# Fitting a nanobody to translation initiation factor 5A

The surface this nanobody covers is a stretch of β-strands and an adjoining loop on translation initiation factor 5A from Methanoculleus marisnigri. It mixes hydrophobic side chains with polar and charged ones.

Target sequence: MKEQTEVGKLKEGRYVVVEDEPCRIVSIATSKPGKHGAAKSRIDCIGIFDGVKRSIVQPVSAKTYVPIVERKMAQVISIAGTTVQLMDVKDFDMFELNVTEEQVAGLEPGKEIPYISSLGKKKLE

Starting nanobody: QLQLVESGGGLVQAGGSMRLSCAASRNIIDYFMGWHRQAPGKQRELVAKIHGTDPGYADSVKGRFTISRDNTKNTVYLQMNSLKVEDTAVYYCAASYLGILRVYWGQGTQVTVSS

A model of the two together, with the target as the first chain:
């Protein structure tokens, strides 16, 4: 889920949707070309799930979207190699994640662990 | 600690009906309850869930299965109609207490649907 807002209301350390990816805003630089021009912001951000750096330049009045980012808990149901089947403890949503070998080494069936969810994407924290 | 015991499984012909019960060892009014199943060689999957009186279903069982709860009996039910061979699995009851963020499981009951 995402909510519409204006570019000028975005803040560093918060989130923005860019190219359908929920991103954490790293920096915002706003400039105004004198009293006659509309202020513009350069927004540098990093995708929460893909780690890809993105930049956008838009007027502060331009429409943009802020994603809903949730921190949730899941129980580990099964492990096969580095593929982990999880279940959200509140709504019983079942899903699989491919994790690193370091991550899977700390997991076992029955363990409850935190994860991040936004725009239909999930990862372990 | 919550204990869950499933019952009501067995053999049934395709097209038939069966009702599963999950008896809880204590009051379940504040619990999020669910039914899951696991067929041989497959991963466990959600079948149905209920929070309060708000049910949810996997697409594969919508319109055929109904989850319900009776808080006075500390029991959750799964009514299964129009059963298919593909519904053959061990069915597990699950419960989550939202204040503790812990999930409890029953031991499972076998459902076998023959053609």
């Amino acid at each position: 889920m995402k909510e519409q807002t204006e570019v000028g209301k975005l803040k560093e350390g918060r989130y923005v949707v860019v190219e359908d990816e929920p991103c954490r805003i790293v920096s915002i630089a706003t400039s105004k070309p004198g009293k006659h021009g509309a202020a513009k912001s350069r927004i540098d951000c990093i995708g929460i799930f893909d780690g890809v750096k993105r930049s956008i330049v838009q007027p502060v009045s331009a429409k943009t979207y802020v994603p809903i980012v949730e921190r949730k808990m899941a129980q580990v149901i099964s492990i096969a190699g580095t593929t982990v089947q999880l279940m959200d403890v509140k709504d019983f949503d079942m899903f699989e994640l491919n994790v690193t070998e370091e991550q899977v080494a700390g997991l076992e069936p029955g363990k409850e662990i935190p994860y991040i969810s936004s725009l239909g994407k999930k990862k372990l924290e | 600690q919550l204990q869950l015991v499933e019952s009501g499984g067995g053999l049934v012909q395709a097209g038939g009906s069966m009702r599963l019960s999950c008896a809880a060892s204590r009051n379940i009014i504040d619990y999020f309850m669910g039914w899951h199943r696991q067929a041989p060689g497959k991963q466990r999957e959600l079948v149905a869930k209920i929070h309060g009186t708000d049910p949810g279903y996997a697409d594969s069982v919508k319109g055929r299965f109904t989850i319900s709860r009776d808080n006075t009996k500390n029991t959750v039910y799964l009514q299964m109609n129009s059963l298919k061979v593909e519904d053959t699995a061990v069915y597990y009851c699950a419960a989550s207490y939202l204040g503790i963020l812990r999930v409890y499981w029953g031991q499972g009951t076998q459902v076998t649907v023959s053609s």

The target's strands supply Met73, Gln75, Ile77, Gln85, Met87, Phe92, Met94, Glu96 and Glu112, and the loop adds Val89, Lys90 and Asp91. Every substitution is in the binder, numbered sequentially rather than by an antibody scheme. All structures and effects on binding described here are computed predictions, not measurements.

## Round 1: A94F

Problem: How does A94F, in CDR3, compare with the starting design?

Solution: It comes out behind in the prediction. Ala94 rests against the target's Phe92, whereas the variant has no reliably modelled pose. A second aromatic ring may not fit where a methyl group sat.

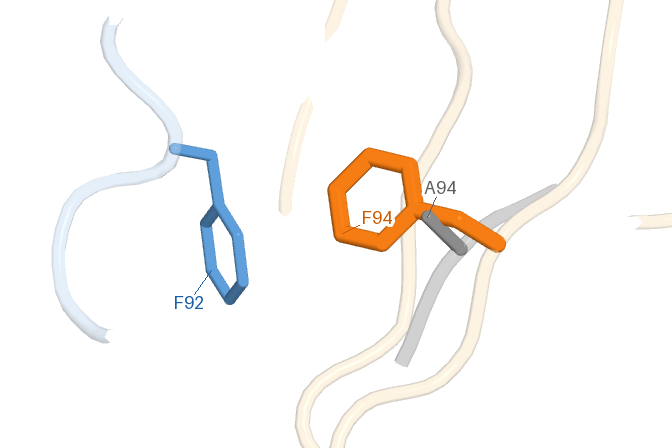
A94F beside target Phe92, with the old side chain gray, the new one orange and the target blue. In every panel, a dashed line is a polar contact in that particular model; the discussion ignores those that don't recur across predictions.

## Round 2: L101W/V103T

Problem: What does the CDR3 pair L101W/V103T do?

Solution: It is predicted to be harmful. Originally, Leu101 touches target Met73, and Val103 lies against target Gln75, Met87 and Val89. The variant adds bulk and polarity together and its placement is uncertain, so neither substitution can be singled out.

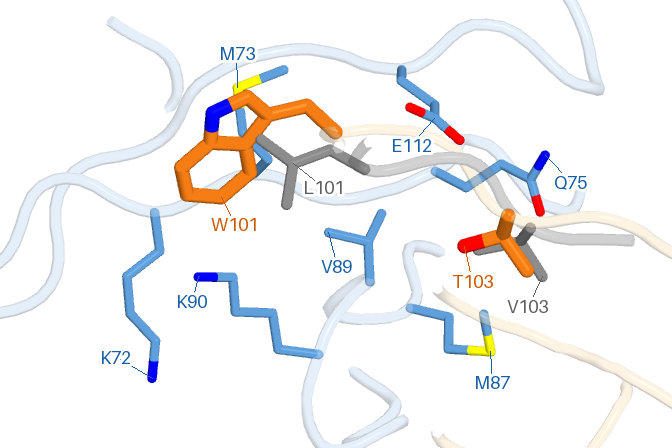
L101W/V103T with target residues including Met73, Gln75, Met87 and Val89.

## Round 3: F32W/A94L

Problem: F32W/A94L enlarges side chains in CDR1 and CDR3. What follows?

Solution: The variant is expected to be a weaker binder. Phe32 had met target Lys90, and Ala94 target Phe92. Crowding is plausible, but the new pose is too doubtful to show it.

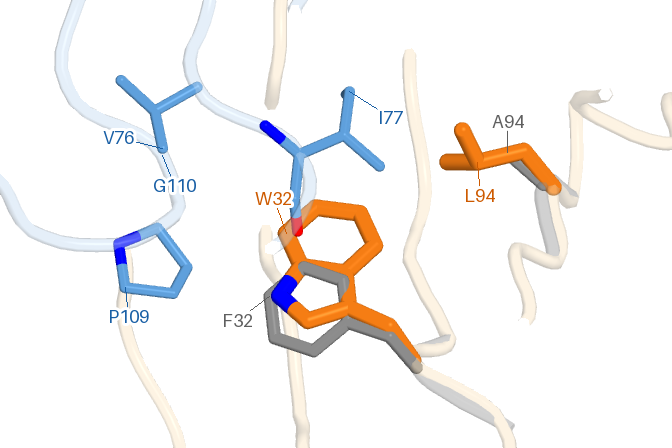
F32W/A94L near target Val76, Ile77, Pro109 and Gly110, with the old binder overlaid on the new pose.

## Round 4: G34L

Problem: What happens when G34L gives a CDR1 glycine a side chain?

Solution: The result is inferior by the score. Gly34 only grazes target Phe92, and the leucine variant cannot be placed with confidence. The space left by glycine may be room that the target's ring needs.

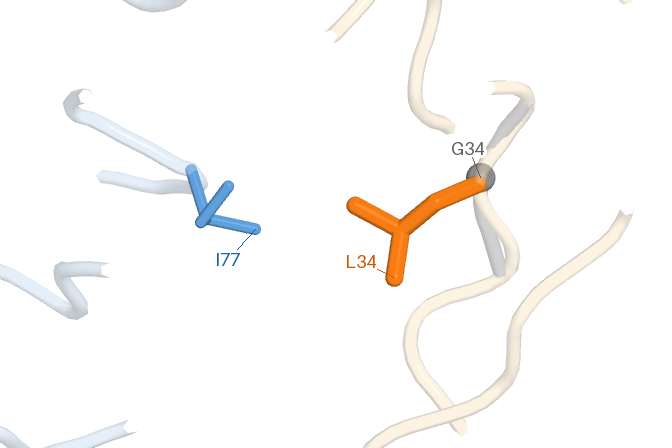
G34L near target Ile77, with the old binder overlaid on the new pose.

## Round 5: V103T

Problem: How does V103T fare on its own?

Solution: It falls behind in the prediction. Val103 makes a backbone hydrogen bond to target Gln75 and nestles against Gln75, Met87 and Val89. Threonine has a similar shape but trades a methyl for a hydroxyl, probably a poor match for this largely hydrophobic patch. Its own contacts are unresolved.

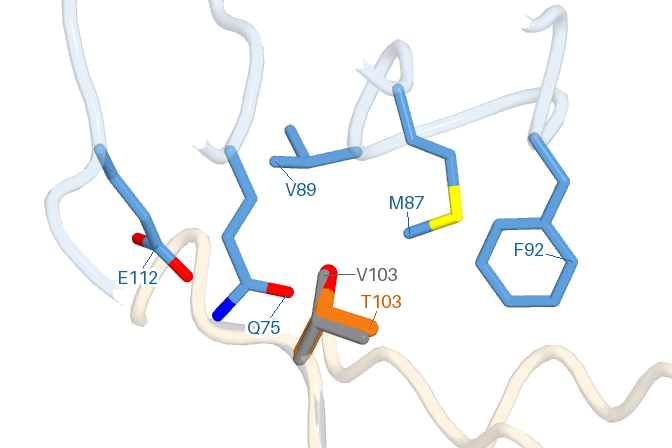
V103T among target Gln75, Met87, Val89, Phe92 and Glu112.

## Round 6: A94M/L101H

Problem: Where does A94M/L101H rank against the start?

Solution: It is inferior by the score. Ala94, beside target Phe92, becomes longer, while Leu101, beside target Met73, becomes more polar. Either could be responsible, and there is no dependable pose to consult.

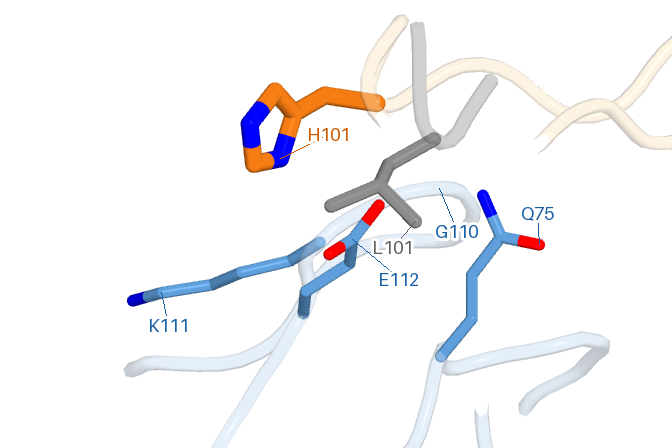
L101H near target Gln75, Gly110, Lys111 and Glu112, with the old binder overlaid on the new pose.

## Round 7: F32L/S96E

Problem: F32L/S96E trims a CDR1 side chain and puts a charge in CDR3. What is the effect?

Solution: Weaker binding is expected. Phe32 contacts target Lys90, while Ser96 hydrogen-bonds to the backbone of target Val89 and touches Phe92. A long, charged glutamate may not suit that close approach, though the pose is uncertain and this round cannot separate the two substitutions.

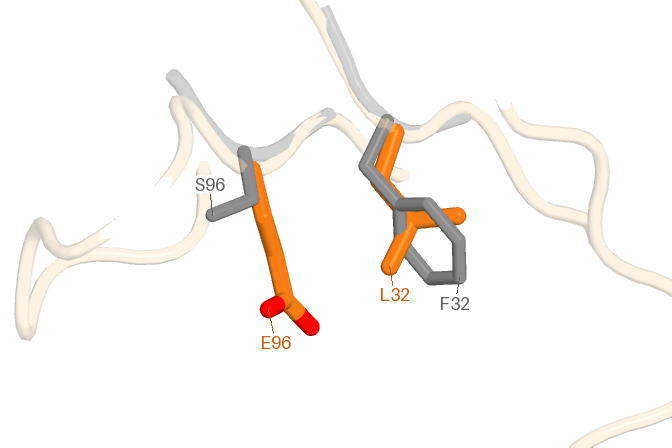
F32L/S96E, with the old binder overlaid on the new pose and no target residue close enough to draw.

## Round 8: S96F

Problem: What comes of placing an aromatic ring in CDR3 with S96F?

Solution: The substitution is predicted to be harmful. Phenylalanine lacks serine's hydroxyl, so it probably forfeits the hydrogen bond to the backbone of target Val89 while adding bulk beside Phe92. No trustworthy arrangement emerges for the complex.

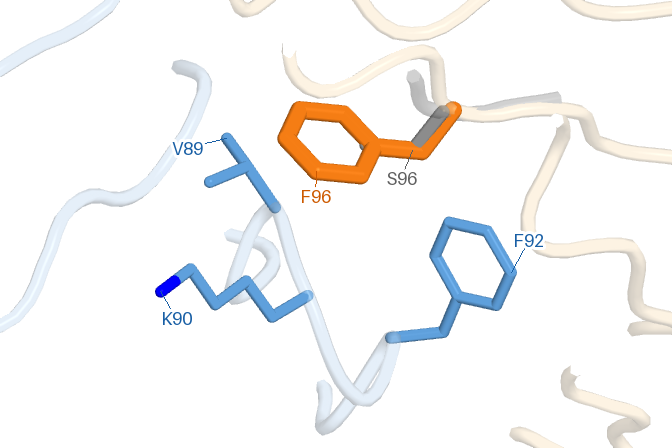
S96F beside target Val89, Lys90 and Phe92.

## Round 9: L98W

Problem: How does the design respond to L98W in CDR3?

Solution: It comes out behind in the prediction, so the start remains the current lead. Leu98 leans on target Lys90. Tryptophan can lie along a lysine in principle, but its position here is undetermined, leaving the result unexplained.

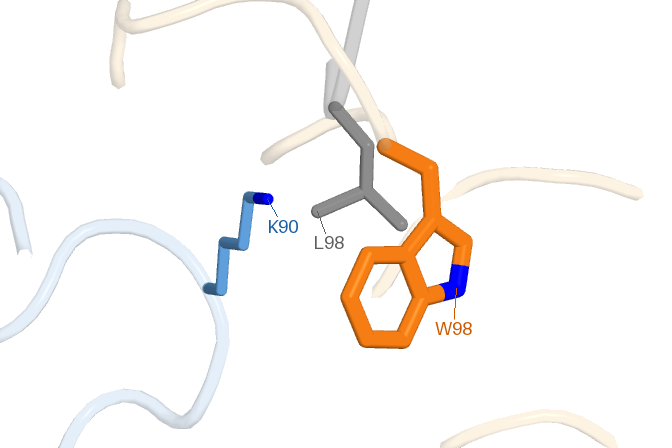
L98W beside target Lys90.

## Round 10: F32L

Problem: What does F32L do alone?

Solution: It comes out far ahead in the prediction and becomes the current lead. Where Phe32 touched target Lys90, Leu32 settles against Asp91 and Phe92. The smaller, branched side chain seems to fit the end of the target's loop better, adding hydrophobic cover for Phe92. This also points to S96E as the liability in round 7.

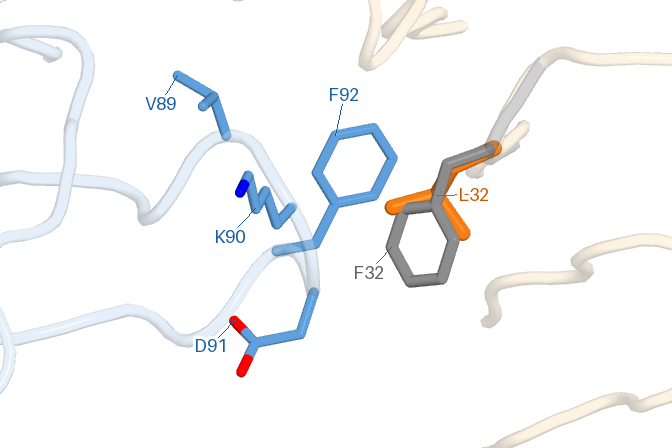
F32L with target Val89, Lys90, Asp91 and Phe92.

## Round 11: R102N

Problem: With Leu32 in place, what is the effect of removing a CDR3 charge through R102N?

Solution: The variant is expected to be a weaker binder. Arg102 only brushes target Glu112. Asn102 gains a backbone hydrogen bond to it, but neighbouring Leu101 loses contact with target Val89 and Lys90. The lost packing, or the lost positive charge near a glutamate, may outweigh the new bond.

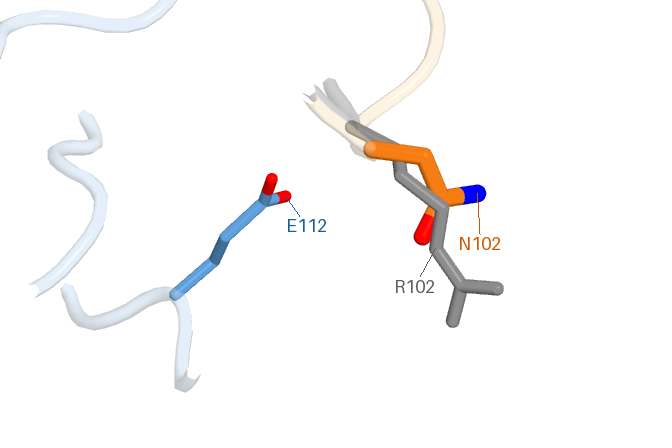
R102N beside target Glu112.

## Round 12: G99E/R102K

Problem: How does the CDR3 pair G99E/R102K compare with the current lead?

Solution: It is slightly superior by the score, and both substitutions are carried forward. Neither Gly99 nor Glu99 has a consistent partner on the target, and Lys102, like arginine, just skims target Glu112. The contacts explain neither the small gain nor which substitution supplies it.

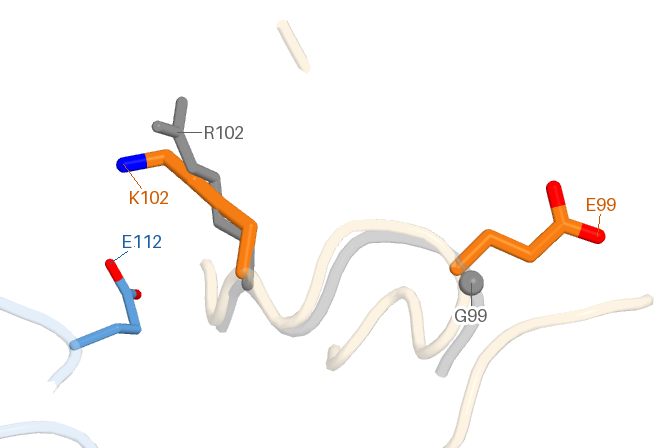
G99E/R102K with target Glu112.

## Round 13: P55I

Problem: What does replacing a CDR2 proline through P55I do?

Solution: It is predicted to be harmless, ranking about level, and the current lead stays. Neither proline nor isoleucine engages the target steadily. Leu101 loses its contact with target Lys90 at no evident cost.

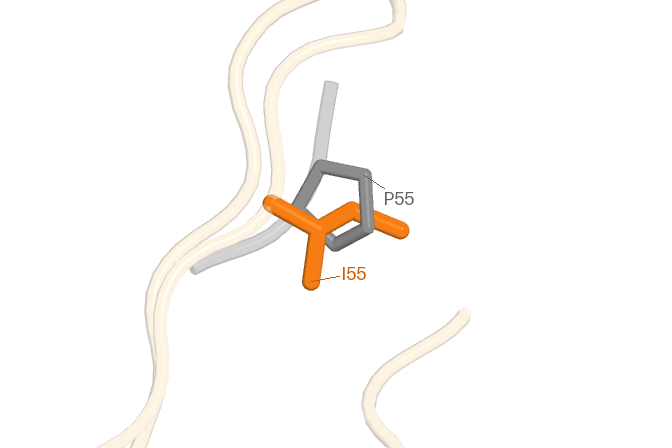
P55I, with no target residue near enough to draw.

## Round 14: A94L

Problem: How does A94L fare as a single substitution in the current lead?

Solution: It is inferior by the score. Leu94 keeps alanine's contact with target Phe92 and also reaches Met87. However, binder His36 loses target Phe92, and binder Arg44 loses target Ile77. The larger side chain may wedge these framework residues away from the surface.

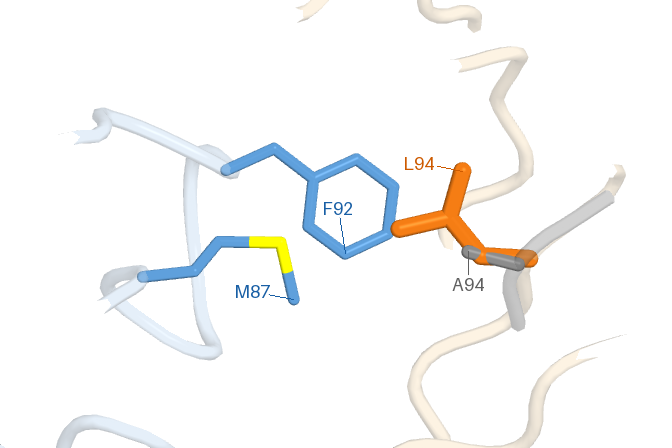
A94L beside target Met87 and Phe92.

## Round 15: V103H

Problem: What happens when V103H brings an imidazole ring into CDR3?

Solution: A far weaker binder is expected. In the current lead, Val103 forms backbone hydrogen bonds to target Gln75 and Glu112 and fits against Gln75, Met87 and Val89. The histidine variant has no convincing pose. Its larger, polar ring may upset both the packing and the backbone alignment.

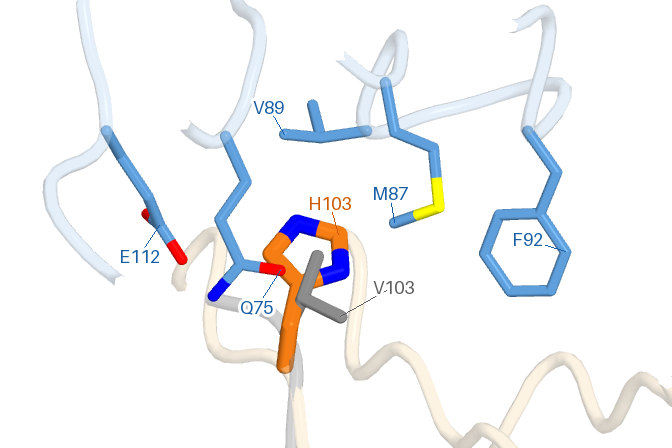
V103H among target Gln75, Met87, Val89, Phe92 and Glu112.

## Round 16: M33L/S96F

Problem: What results from M33L/S96F, which alters CDR1 and CDR3 together?

Solution: The pair lands far behind in the prediction. Position 33 hardly meets target Phe92 with either side chain. Phe96 presses on target Val89, Lys90 and Phe92 but lacks serine's hydrogen bond to the Val89 backbone.

Elsewhere, Leu32 gains contact with target Lys90 and binder Lys49 forms a salt bridge with target Asp93, while Leu101 loses target Met73, Val89 and Lys90. The ring may displace part of CDR3, which would agree with round 8, although M33L could contribute.

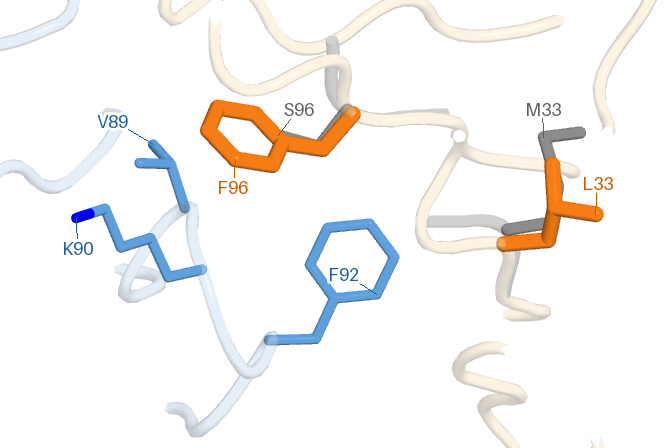
M33L/S96F with target Val89, Lys90 and Phe92.

## Round 17: Y97D

Problem: Y97D exchanges a CDR3 aromatic residue for a small acidic one. How does it rank?

Solution: It is predicted to be helpful and joins the current lead. Neither Tyr97 nor Asp97 holds a lasting contact with the target, but binder Lys102 now rests against target Glu112. The benefit may be indirect, through the loop's shape or charge.

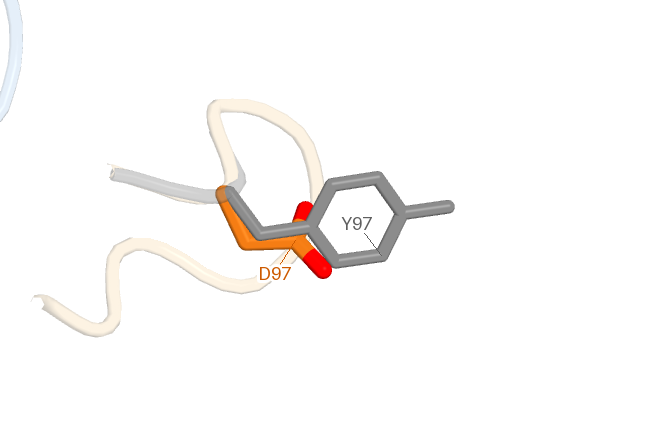
Y97D, with no target residue within drawing range.

## Round 18: A94I/K102Y

Problem: What does A94I/K102Y do to the design carrying Asp97?

Solution: The variant is far inferior by the score and is not kept. Ile94 adds target Met87 to the existing Phe92 contact, and Tyr102 meets target Glu112 as lysine did. Binder Leu32 and His36 gain target Lys90 and Met94, respectively, but Arg44 again loses target Ile77. Bulk at 94 and lost charge at 102 are both plausible causes.

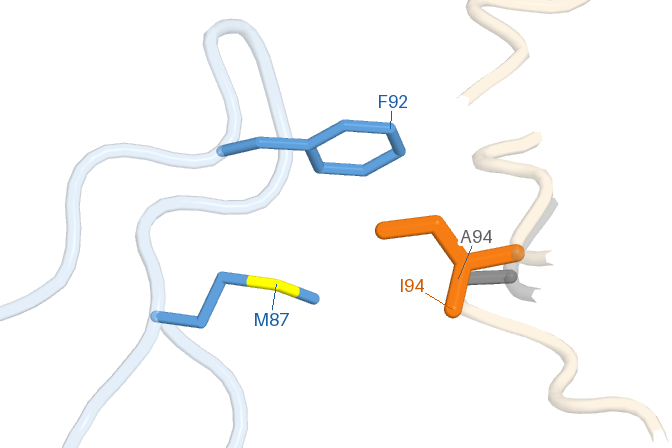
A94I beside target Met87 and Phe92.

## What this target wants from a binder

The best design overall carries F32L/Y97D/G99E/R102K. It comes out far ahead of the start in the prediction, with a confidently modelled interface.

Final nanobody: QLQLVESGGGLVQAGGSMRLSCAASRNIIDYLMGWHRQAPGKQRELVAKIHGTDPGYADSVKGRFTISRDNTKNTVYLQMNSLKVEDTAVYYCAASDLEILKVYWGQGTQVTVSS

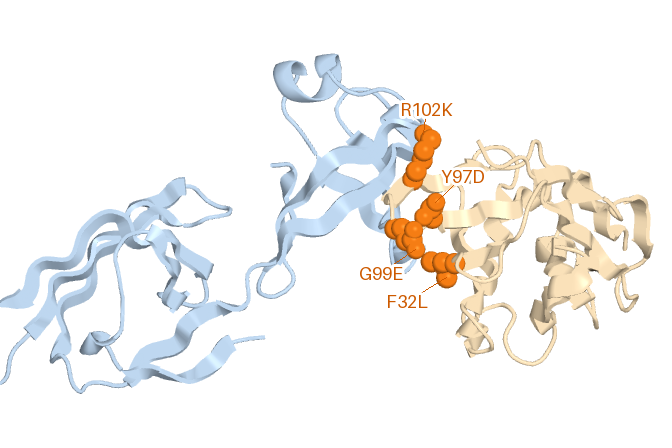
The final complex, with the target pale blue, the binder pale orange and the side chains that differ from the start as orange spheres.

The predictions favor a close fit around target Phe92, supplied by binder Leu32, His36, Leu46, Ala94 and Ser96. They prefer leucine to phenylalanine at 32, and small residues nearby: glycine at 34, alanine at 94 and a hydrogen-bonding serine at 96.

They also favor aliphatic side chains along CDR3, with Leu98 on target Lys90, Leu101 across Met73, Val89 and Lys90, and Val103 on Gln75, Met87 and Val89. A positive residue at 102 appears to suit target Glu112, and aspartate is preferred to tyrosine at 97 despite having no steady target contact.

Several unvaried residues complete the modelled interface. Binder Gln43 hydrogen-bonds to target Glu96, Arg44 to Gln85, Lys49 to the Asp91 backbone and Trp105 to Gln75, with Trp105 also covering target Ile77 and Met87.

The predictions argue against extra bulk at binder positions 34, 94, 96 and 98, and against polar replacements for Val103. A new contact can come with losses elsewhere, so judge each substitution across the whole interface.